Q: The target is the Peptidase M16 C-terminal domain-containing protein from Pedobacter.

Target sequence: MKEPVSFKLKNGLTVVVAQNVGLGKIYSRLTIENQTDDSQKVAAQILENFLNSKATKFNEGMLENGKPVARVSMTFNEANAATTINAFEQTLSFVSSSFINPEITKEAFDEMKSTYTGNKADLASITIKDLQDFYHKNFKASDAYITIAGDITPSTAKLITNRVFGDWKTETAL

Starting nanobody, numbered sequentially along the chain: QVQLVESGGGLVQVGGSLRLSCVVSGSVSHFYNVGWYRQAPGKRREMVADINFFDFTLYAGSVKGRFTISRDNAKKTSYLQMNNVKPEDTGVYYCRLFHDRYYWGQGTQVTVSS

A model of the two together, with the target as the first chain:
């Protein structure tokens, strides 16, 4: 394994690449450093359940000849992706579209509420705006980093991460 | 429901070895991720080691070369082999598993004595 190479996208996302030639596989871990106080813990849990419902559906479709080619798992501040080389960009695109810019529609919110298994009184106190506010406060590229380890060059990782995450906005002050 | 139970923690001398186990119960397929995390008093919980469904491993820099994560899918058990332990390795060790969502164990204490 070669020494890691680090670089930063224009939007502030830090990328660390540890190349390991010949594995045929790539493991990625996107982490957002955010602060969640007690008032936001229910929103974070609801969001995490929603994200993993989407990840489950994505994972079920990521087969080639009956063999998994990708696996995504997410928390409210972390996304993990294990892929073959050929599935890497498609999988990171899914992470980008679902994790850092999820569609929180009224329909999606109602679905999240219907599948929540925690305290229903806590659920009743959460609005769609609360989830949107949680996202706007906590999901910034400048607070995030992605570690990519496996059969990928730093130059290819730079091209792909720019394509996938380059439009992720940075907020430096409100 | 999926449940995780860690075991194997305890007191170990600096430079010693310890093996942690995490037994998974419930309906879990062979295609899951398992990780080990630790938390020292007053510090945030940090990733120590992770093994995905392709058996690709990832380690924190502070434990690389000293710790080895593995799993036995038939026994639904994950292991963390801790070698050449240091005082900085003291903390509560948690296993984490992803199948359809993340599950956490209750933790097992590791104390490294000098």
């Amino acid at each position: 394994m070669k020494e890691p190479v680090s670089f930063k996208l224009k939007n502030g996302l830090t990328v660390v690449v540890a190349q390991n030639v010949g594995l045929g596989k790539i493991y990625s871990r996107l982490t957002i450093e955010n602060q969640t106080d007690d008032s936001q813990k229910v929103a974070a849990q609801i969001l995490e359940n929603f994200l993993n419902s989407k990840a489950t559906k994505f994972n079920e479709g990521m087969l080639e000849n009956g063999k998994p080619v990708a696996r995504v798992s997410m928390t409210f501040n972390e996304a993990n992706a294990a892929t073959t080389i050929n599935a890497f960009e498609q999988t990171l695109s899914f992470v980008s579209s679902s994790f850092i810019n999820p569609e929180i529609t009224k329909e999606a919110f109602d679905e999240m509420k219907s599948t929540y298994t925690g305290n229903k009184a806590d659920l009743a106190s959460i609005t769609i705006k609360d989830l949107q506010d949680f996202y706007h406060k906590n999901f910034k590229a400048s607070d995030a980093y992605i570690t990519i380890a496996g059969d990928i060059t730093p130059s290819t990782a730079k091209l792909i991460t720019n394509r996938v995450f380059g439009d992720w906005k940075t907020e430096t002050a409100l | 429901q999926v449940q995780l139970v860690e075991s194997g923690g305890g007191l170990v001398q600096v430079g010693g070895s310890l093996r942690l186990s995490c037994v998974v119960s419930g309906s879990v397929s062979h295609f899951y991720n398992v990780g080990w995390y630790r938390q020292a008093p007053g510090k945030r919980r940090e990733m120590v080691a992770d093994i995905n469904f392709f058996d690709f491993t990832l380690y924190a820099g502070s434990v690389k070369g000293r710790f080895t994560i593995s799993r036995d899918n038939a026994k639904k058990t994950s292991y963390l082999q801790m070698n050449n332990v240091k005082p900085e390795d003291t903390g509560v060790y948690y296993c984490r598993l992803f199948h359809d969502r993340y599950y956490w164990g209750q933790g097992t204490q590791v104390t490294v004595s000098s």

A: All the structures and outcomes here are computed predictions, assessed at the interface, rather than measurements.

Q: What happens in round one, with F31D in CDR1 and F56Y in CDR2?

A: The variant ranks lower than the start. Originally, binder Phe31 rests on target Pro68, while binder Phe56 lies against target Leu23, Lys25, Ile26, Tyr27 and Ala149. Both substitutions add polarity at these packing sites, but the variant cannot be placed reliably, so its contacts are unknown. The start remains the working design.

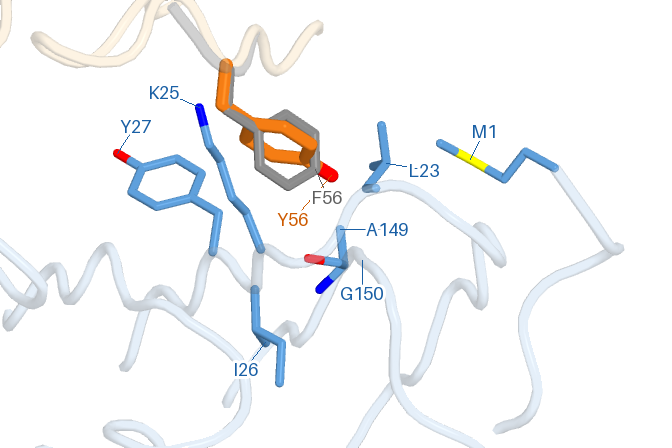
F56Y is overlaid on the earlier pose, with the old side chain gray, the new one orange and target residues, including Leu23, Tyr27 and Ala149, blue. Each close-up shows one of several predicted models, with close polar atoms joined by dashes; a bond that most other predictions lack is treated as absent in the text.

Q: What about F56M with Y102H in CDR3?

A: Predicted binding is weaker, and neither is kept. Binder Tyr102 hydrogen-bonds to target Ser73 and Asn80 and packs along the strand from Ser73 to Thr75. Histidine has a shorter reach, and methionine removes the ring at binder position 56. Either could matter, but no dependable pose emerges to tell.

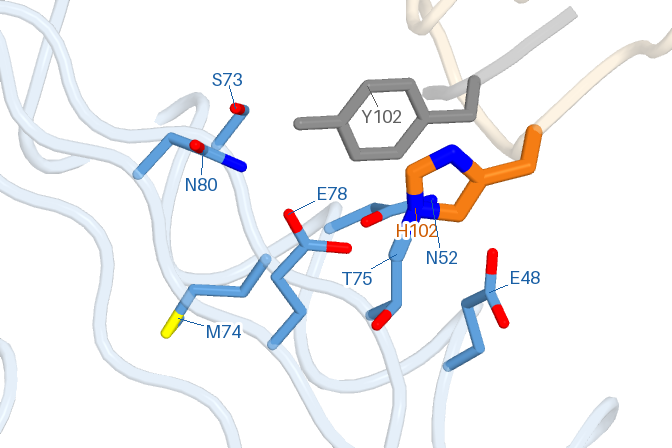
Y102H is shown near target Ser73, Met74, Thr75 and Asn80.

Q: And F31H together with D100P in CDR3?

A: This pair scores below the working design and is dropped. Binder Asp100 only grazes target Asn52 and Thr56, so it has little direct contact to lose. Proline might distort the loop, or histidine might suit target Pro68 less well than phenylalanine, though the variant's placement is uncertain.

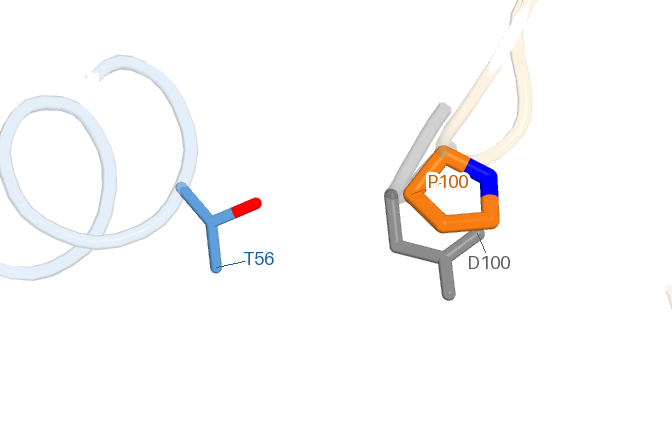
D100P appears beside target Thr56.

Q: How does F56Y do alone?

A: It gives a poorer predicted binder, so the start stays. The only addition is a hydroxyl, on a ring that sits against target Leu23, Ile26 and their neighbors. The hydroxyl may be hard to accommodate in this particular arrangement, but there is no trustworthy pose to confirm that.

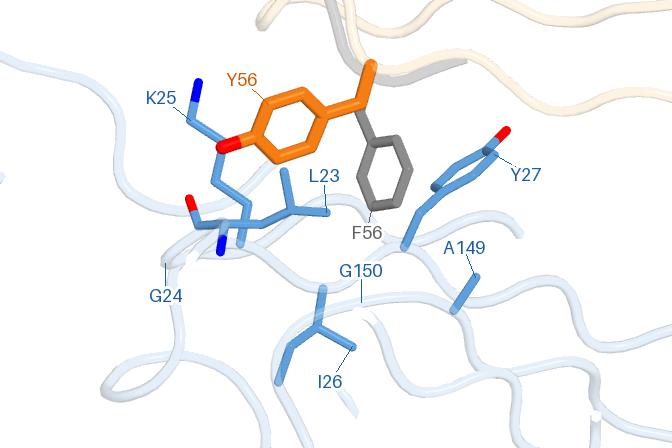
F56Y is laid onto the earlier pose among target Leu23, Lys25, Ile26 and Tyr27.

Q: Round five combines F56Y with F98Y in CDR3. What is the result?

A: The modelled interface improves, and this becomes the working design. Binder Tyr56 now packs only on target Tyr27, and binder Tyr98 keeps the contact with target Ser73 but not Asn52. Target Tyr27 also picks up binder Phe54, while losing its hydrogen bond to binder Asp50 and its packing with Leu58.

Comparison with round four shows that F98Y makes the difference when Tyr56 is present. The binder may settle differently, though the contacts, mostly losses, don't explain the gain.

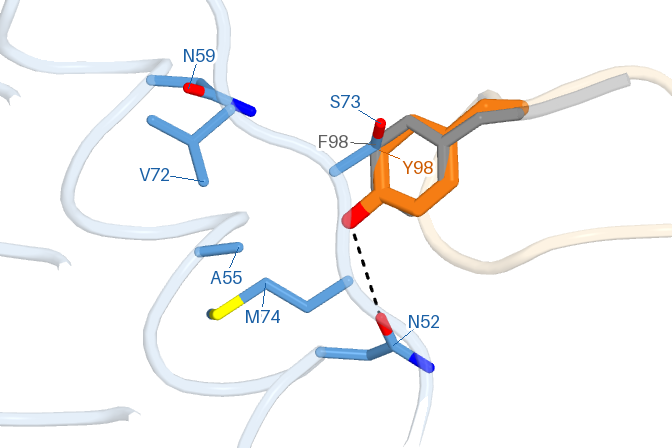
F98Y is shown with target Asn52, Ala55, Val72 and Ser73.

Q: What does N52M in the binder's CDR2 do?

A: It ranks higher and is carried forward. Binder Asn52 lies against target Tyr27 at this stage, whereas methionine packs on target Asn80. Elsewhere, binder Asp50 gains a salt bridge with target Arg29, binder Asn33 gains a hydrogen bond to target Ser73, and binder Phe54 takes over target Pro68 from Phe53. A flexible, nonpolar side chain plausibly fits this strand surface better and lets the neighboring polar groups find partners.

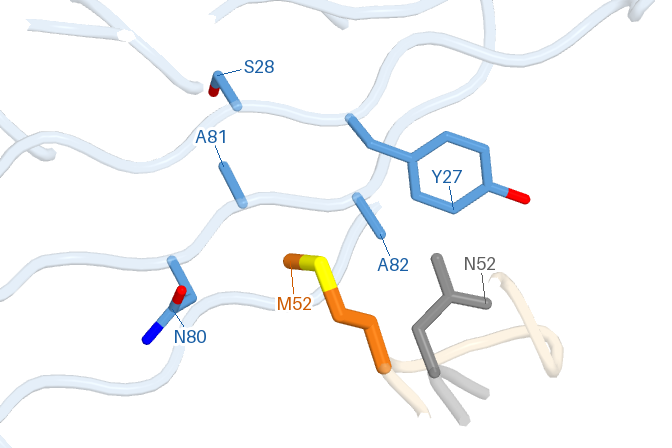
The binder's N52M appears with target Tyr27, Asn80 and Ala82.

Q: What comes of R101S and Y102S, both in CDR3?

A: Predicted binding is far weaker, and the pair is discarded. Binder Arg101 packs against target Asn52, and binder Tyr102 still hydrogen-bonds to target Ser73 and Asn80. Two small serines probably leave much of that surface uncovered, although the new complex is too uncertain to inspect.

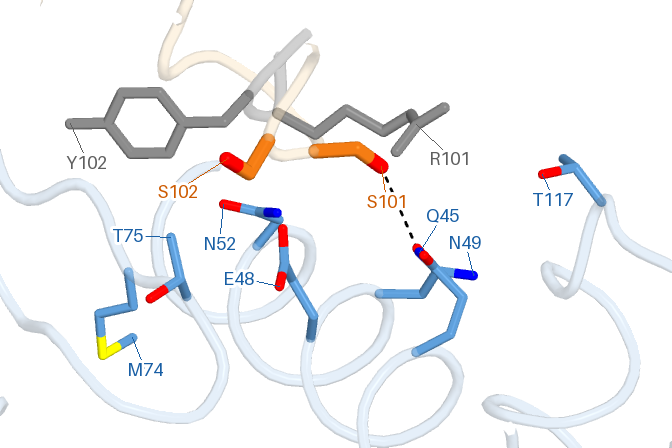
R101S and Y102S are drawn near target Glu48, Asn52, Met74 and Thr75.

Q: How about D50F and F54Y in CDR2?

A: They score far below the working design, which stands. Phenylalanine cannot replace binder Asp50's salt bridge to target Arg29. Tyrosine also adds a hydroxyl where binder Phe54 nestles among target Lys25, Tyr27, Pro68 and Ala82. Both are plausible costs, but they come together and yield no reliable pose.

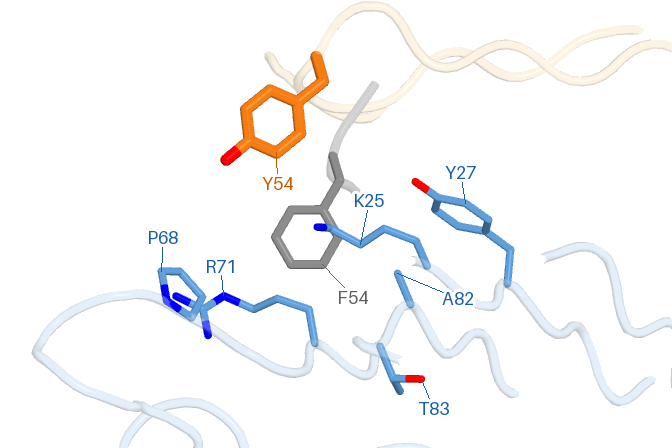
F54Y is superimposed on the earlier pose beside target Lys25, Tyr27, Pro68 and Ala82.

Q: Round nine brings R101K and Y102L. How does it fare?

A: It ranks far lower and is set aside, with no clear placement on the target. Lysine keeps binder Arg101's charge but lacks its flat guanidinium group, which may matter against target Asn52. Leucine cannot make binder Tyr102's hydrogen bonds. This round doesn't separate the two effects.

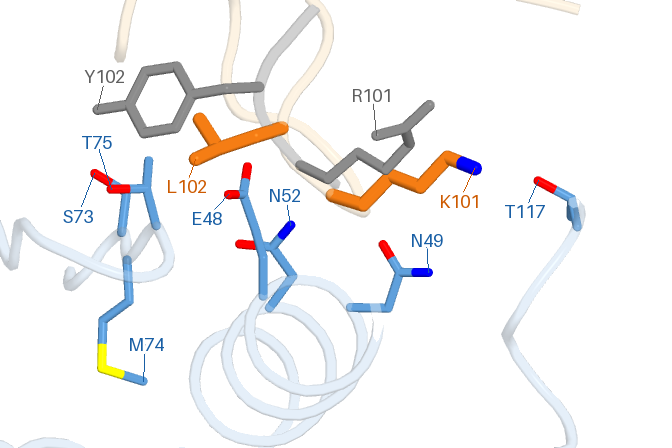
R101K and Y102L appear with target Asn52, Ser73, Met74 and Thr75.

Q: And F53H with Y56R in CDR2?

A: The result is a much poorer predicted binder, so neither is adopted. Binder Phe53 leans on target Arg71, and binder Tyr56 on target Tyr27. Histidine offers less nonpolar surface, and arginine brings positive charge toward a face bearing target Lys25 and Arg29. Lost packing or repulsion could be responsible, but the new contacts are unresolved.

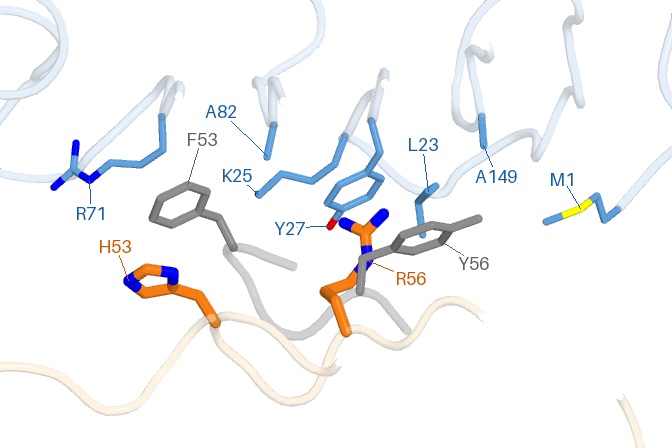
F53H and Y56R are overlaid on the earlier pose near target Lys25, Tyr27 and Arg71.

Q: What follows from F31D with D100K?

A: Predicted binding is stronger, and both enter the working design. Binder Phe31 has no stable contact by now, whereas Asp31 forms a salt bridge with target Arg71. Binder Lys100, like the aspartate before it, only brushes target Asn52 and Thr56, and binder Arg101 loses its packing on that asparagine.

The salt bridge is the most visible gain, though neither substitution is tested alone. F31D is also part of round one's losing pair, so its value may depend on the surrounding residues.

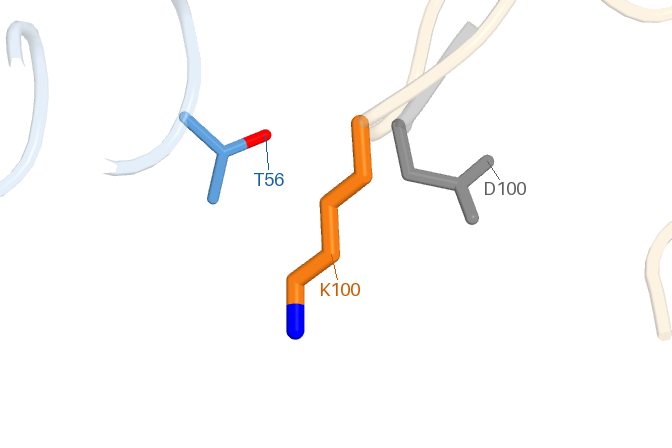
D100K is shown next to target Thr56.

Q: Round twelve pairs N33Q in CDR1 with Y102L. What happens?

A: The variant scores above the working design and replaces it. Binder Gln33 keeps the hydrogen bond to target Ser73, and binder Phe54 adds packing on target Val69. Binder Leu102 gives up tyrosine's hydrogen bonds and merely skims target Glu48 and Thr75.

These contacts don't readily explain the improvement. They do show that Tyr102 is dispensable here, which suggests that round nine's drop involves R101K or the different background.

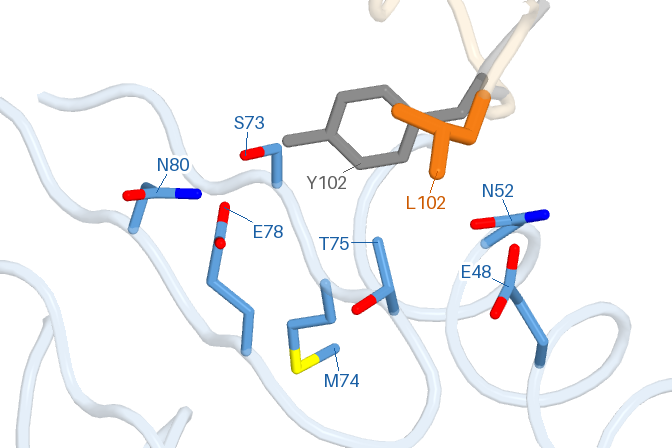
Y102L is drawn with target Glu48, Ser73, Thr75 and Asn80.

Q: What about V34I in CDR1 and L58E in CDR2?

A: The ranking is essentially unchanged, and the working design stays. Binder position 34 makes no steady contact either way. Binder Leu58 hardly reaches target Arg29, while Glu58 packs against it and forms a salt bridge. Binder Gln33 and Tyr37 gain hydrogen bonds to target Asn80 and Glu78, respectively. However, binder Phe53 loses target Ser73, and binder Phe54 loses target Ala70 and Arg71, so lost packing may cancel the polar gains.

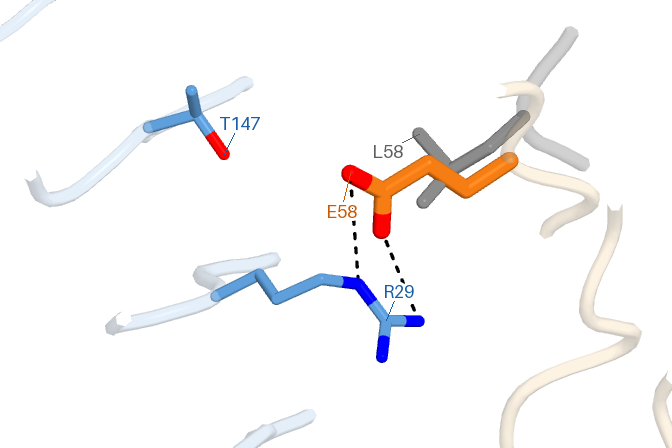
L58E appears beside target Arg29 and Thr147.

Q: How do D50Q and Y56F compare?

A: The modelled interface deteriorates sharply, and both are rejected. The binder adopts a different pose, in which Gln50 has no salt bridge to target Arg29 and only just reaches target Asn20. Binder Phe56 keeps target Tyr27 but trades Ala149 for Ala82. Removing the charge may release an anchor, though Y56F could contribute.

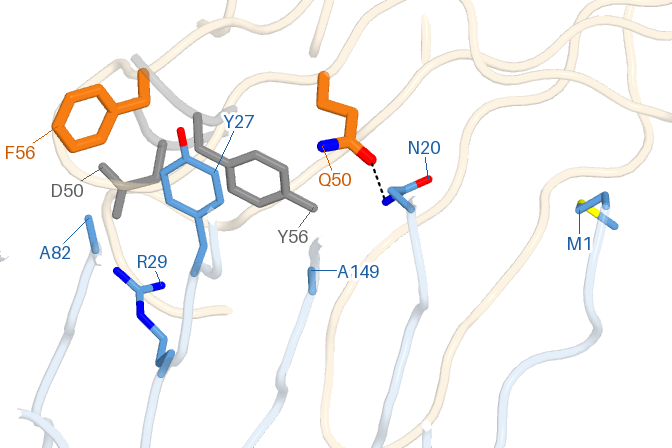
D50Q and Y56F are shown with target Asn20, Tyr27, Arg29 and Ala82.

Q: What does F54Q do by itself?

A: It ranks far lower, so phenylalanine stays. Binder Phe54 is surrounded by target Lys25, Tyr27, the stretch from Pro68 to Arg71, Ala82 and Thr83. With glutamine, no convincing pose is found. The loss belongs to this one substitution, probably because a flexible, polar amide cannot fill the site as a broad hydrophobic ring does.

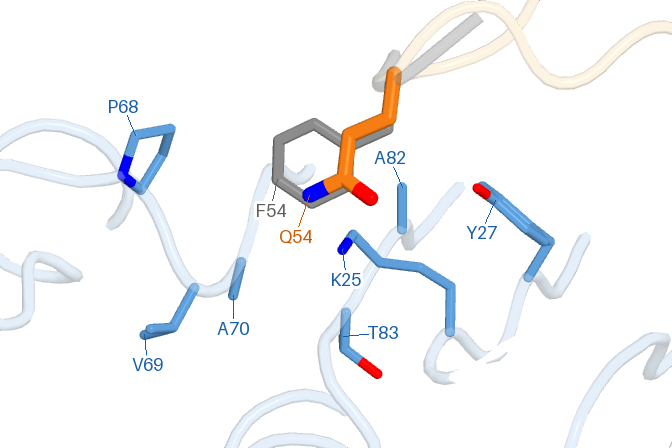
F54Q is laid onto the earlier pose among target Tyr27, Pro68, Val69 and Ala82.

Q: And D50E with Y98Q?

A: Predicted binding is much weaker, and neither is retained. In the working design, binder Tyr98 hydrogen-bonds to target Asn52 and rests on Ser73, while binder Asp50 pairs with target Arg29. Glutamine removes the ring, and glutamate's extra length may misplace the charge. Without a credible pose, either remains a candidate.

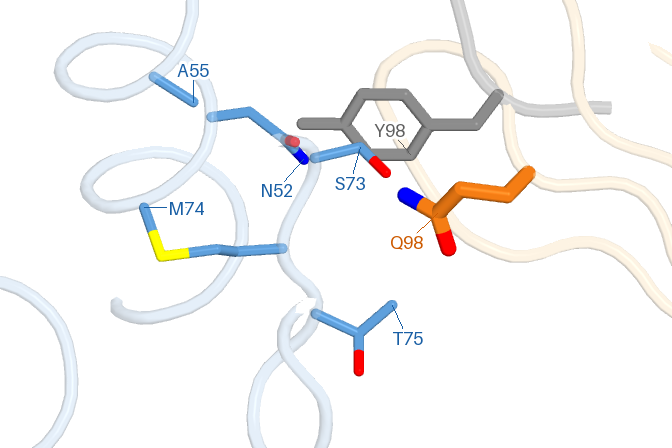
Y98Q appears near target Asn52, Ala55 and Ser73.

Q: What is the effect of F54W with Y56F?

A: The pair scores below the working design and is not kept. Both new rings touch the same target residues as the old ones. Binder Arg44 even gains a hydrogen bond to the backbone of target Asn34, and the backbone of binder Lys100 gains one to target Asn52. The contacts don't account for the decline; tryptophan's bulk or the missing hydroxyl might.

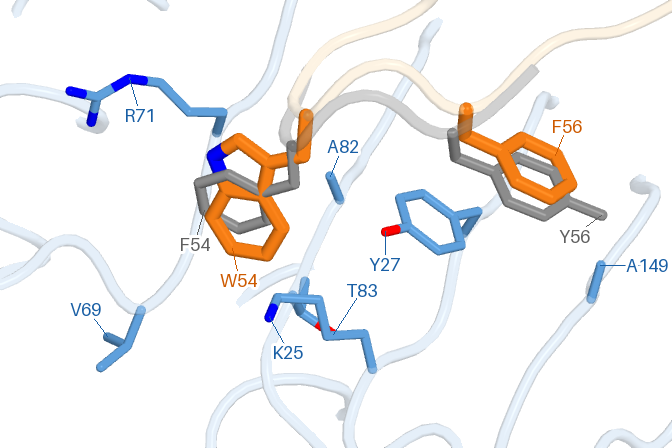
F54W and Y56F are drawn with target Lys25, Tyr27, Arg71 and Ala149.

Q: Which design comes out best overall?

A: The one from round twelve, which ranks far higher than the start and has a confidently predicted interface. It carries F31D, N33Q, N52M, F56Y, F98Y, D100K and Y102L.

Final sequence: QVQLVESGGGLVQVGGSLRLSCVVSGSVSHDYQVGWYRQAPGKRREMVADIMFFDYTLYAGSVKGRFTISRDNAKKTSYLQMNNVKPEDTGVYYCRLYHKRLYWGQGTQVTVSS

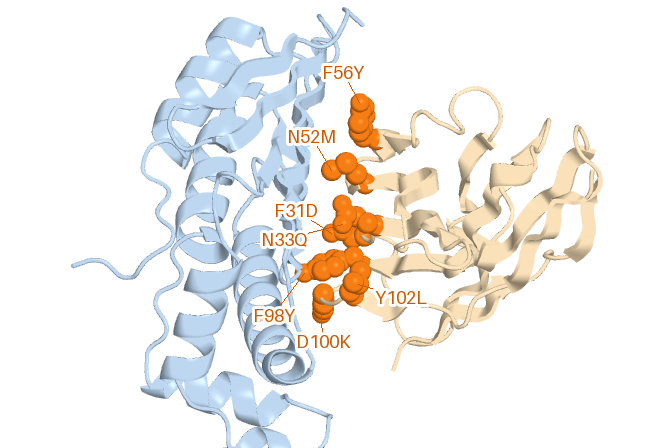
The whole final complex shows the target in pale blue and the binder in pale orange, with side chains that differ from the start as orange spheres.

Q: What does this target want from a binder?

A: The predictions favor a largely hydrophobic CDR2 against the target's strands. The clearest evidence is for binder Phe54, in the site around target Tyr27, Pro68 and Ala82, and binder Met52, on target Asn80. Aromatic neighbors extend the patch, with binder Phe53 along target Arg71 to Ser73 and binder Tyr56 on target Tyr27 and Ala149. Tyr56 is favored in company with binder Tyr98, which hydrogen-bonds to target Asn52.

Around that patch, the models favor complementary polar groups: binder Asp50 and Tyr37 facing target Arg29, binder Asp31 facing target Arg71, binder Arg96 facing target Glu78, and an amide at binder position 33 for target Ser73. Binder positions 100 and 102 need little direct contact in the final design.

The predictions argue against glutamine at binder position 54. They also disfavor every variant that replaces binder Asp50, Phe53 or Arg101, or enlarges Phe54, although that evidence comes only from paired substitutions. Extra salt bridges and hydrogen bonds are not expected to help automatically, especially when aromatic packing is lost in exchange.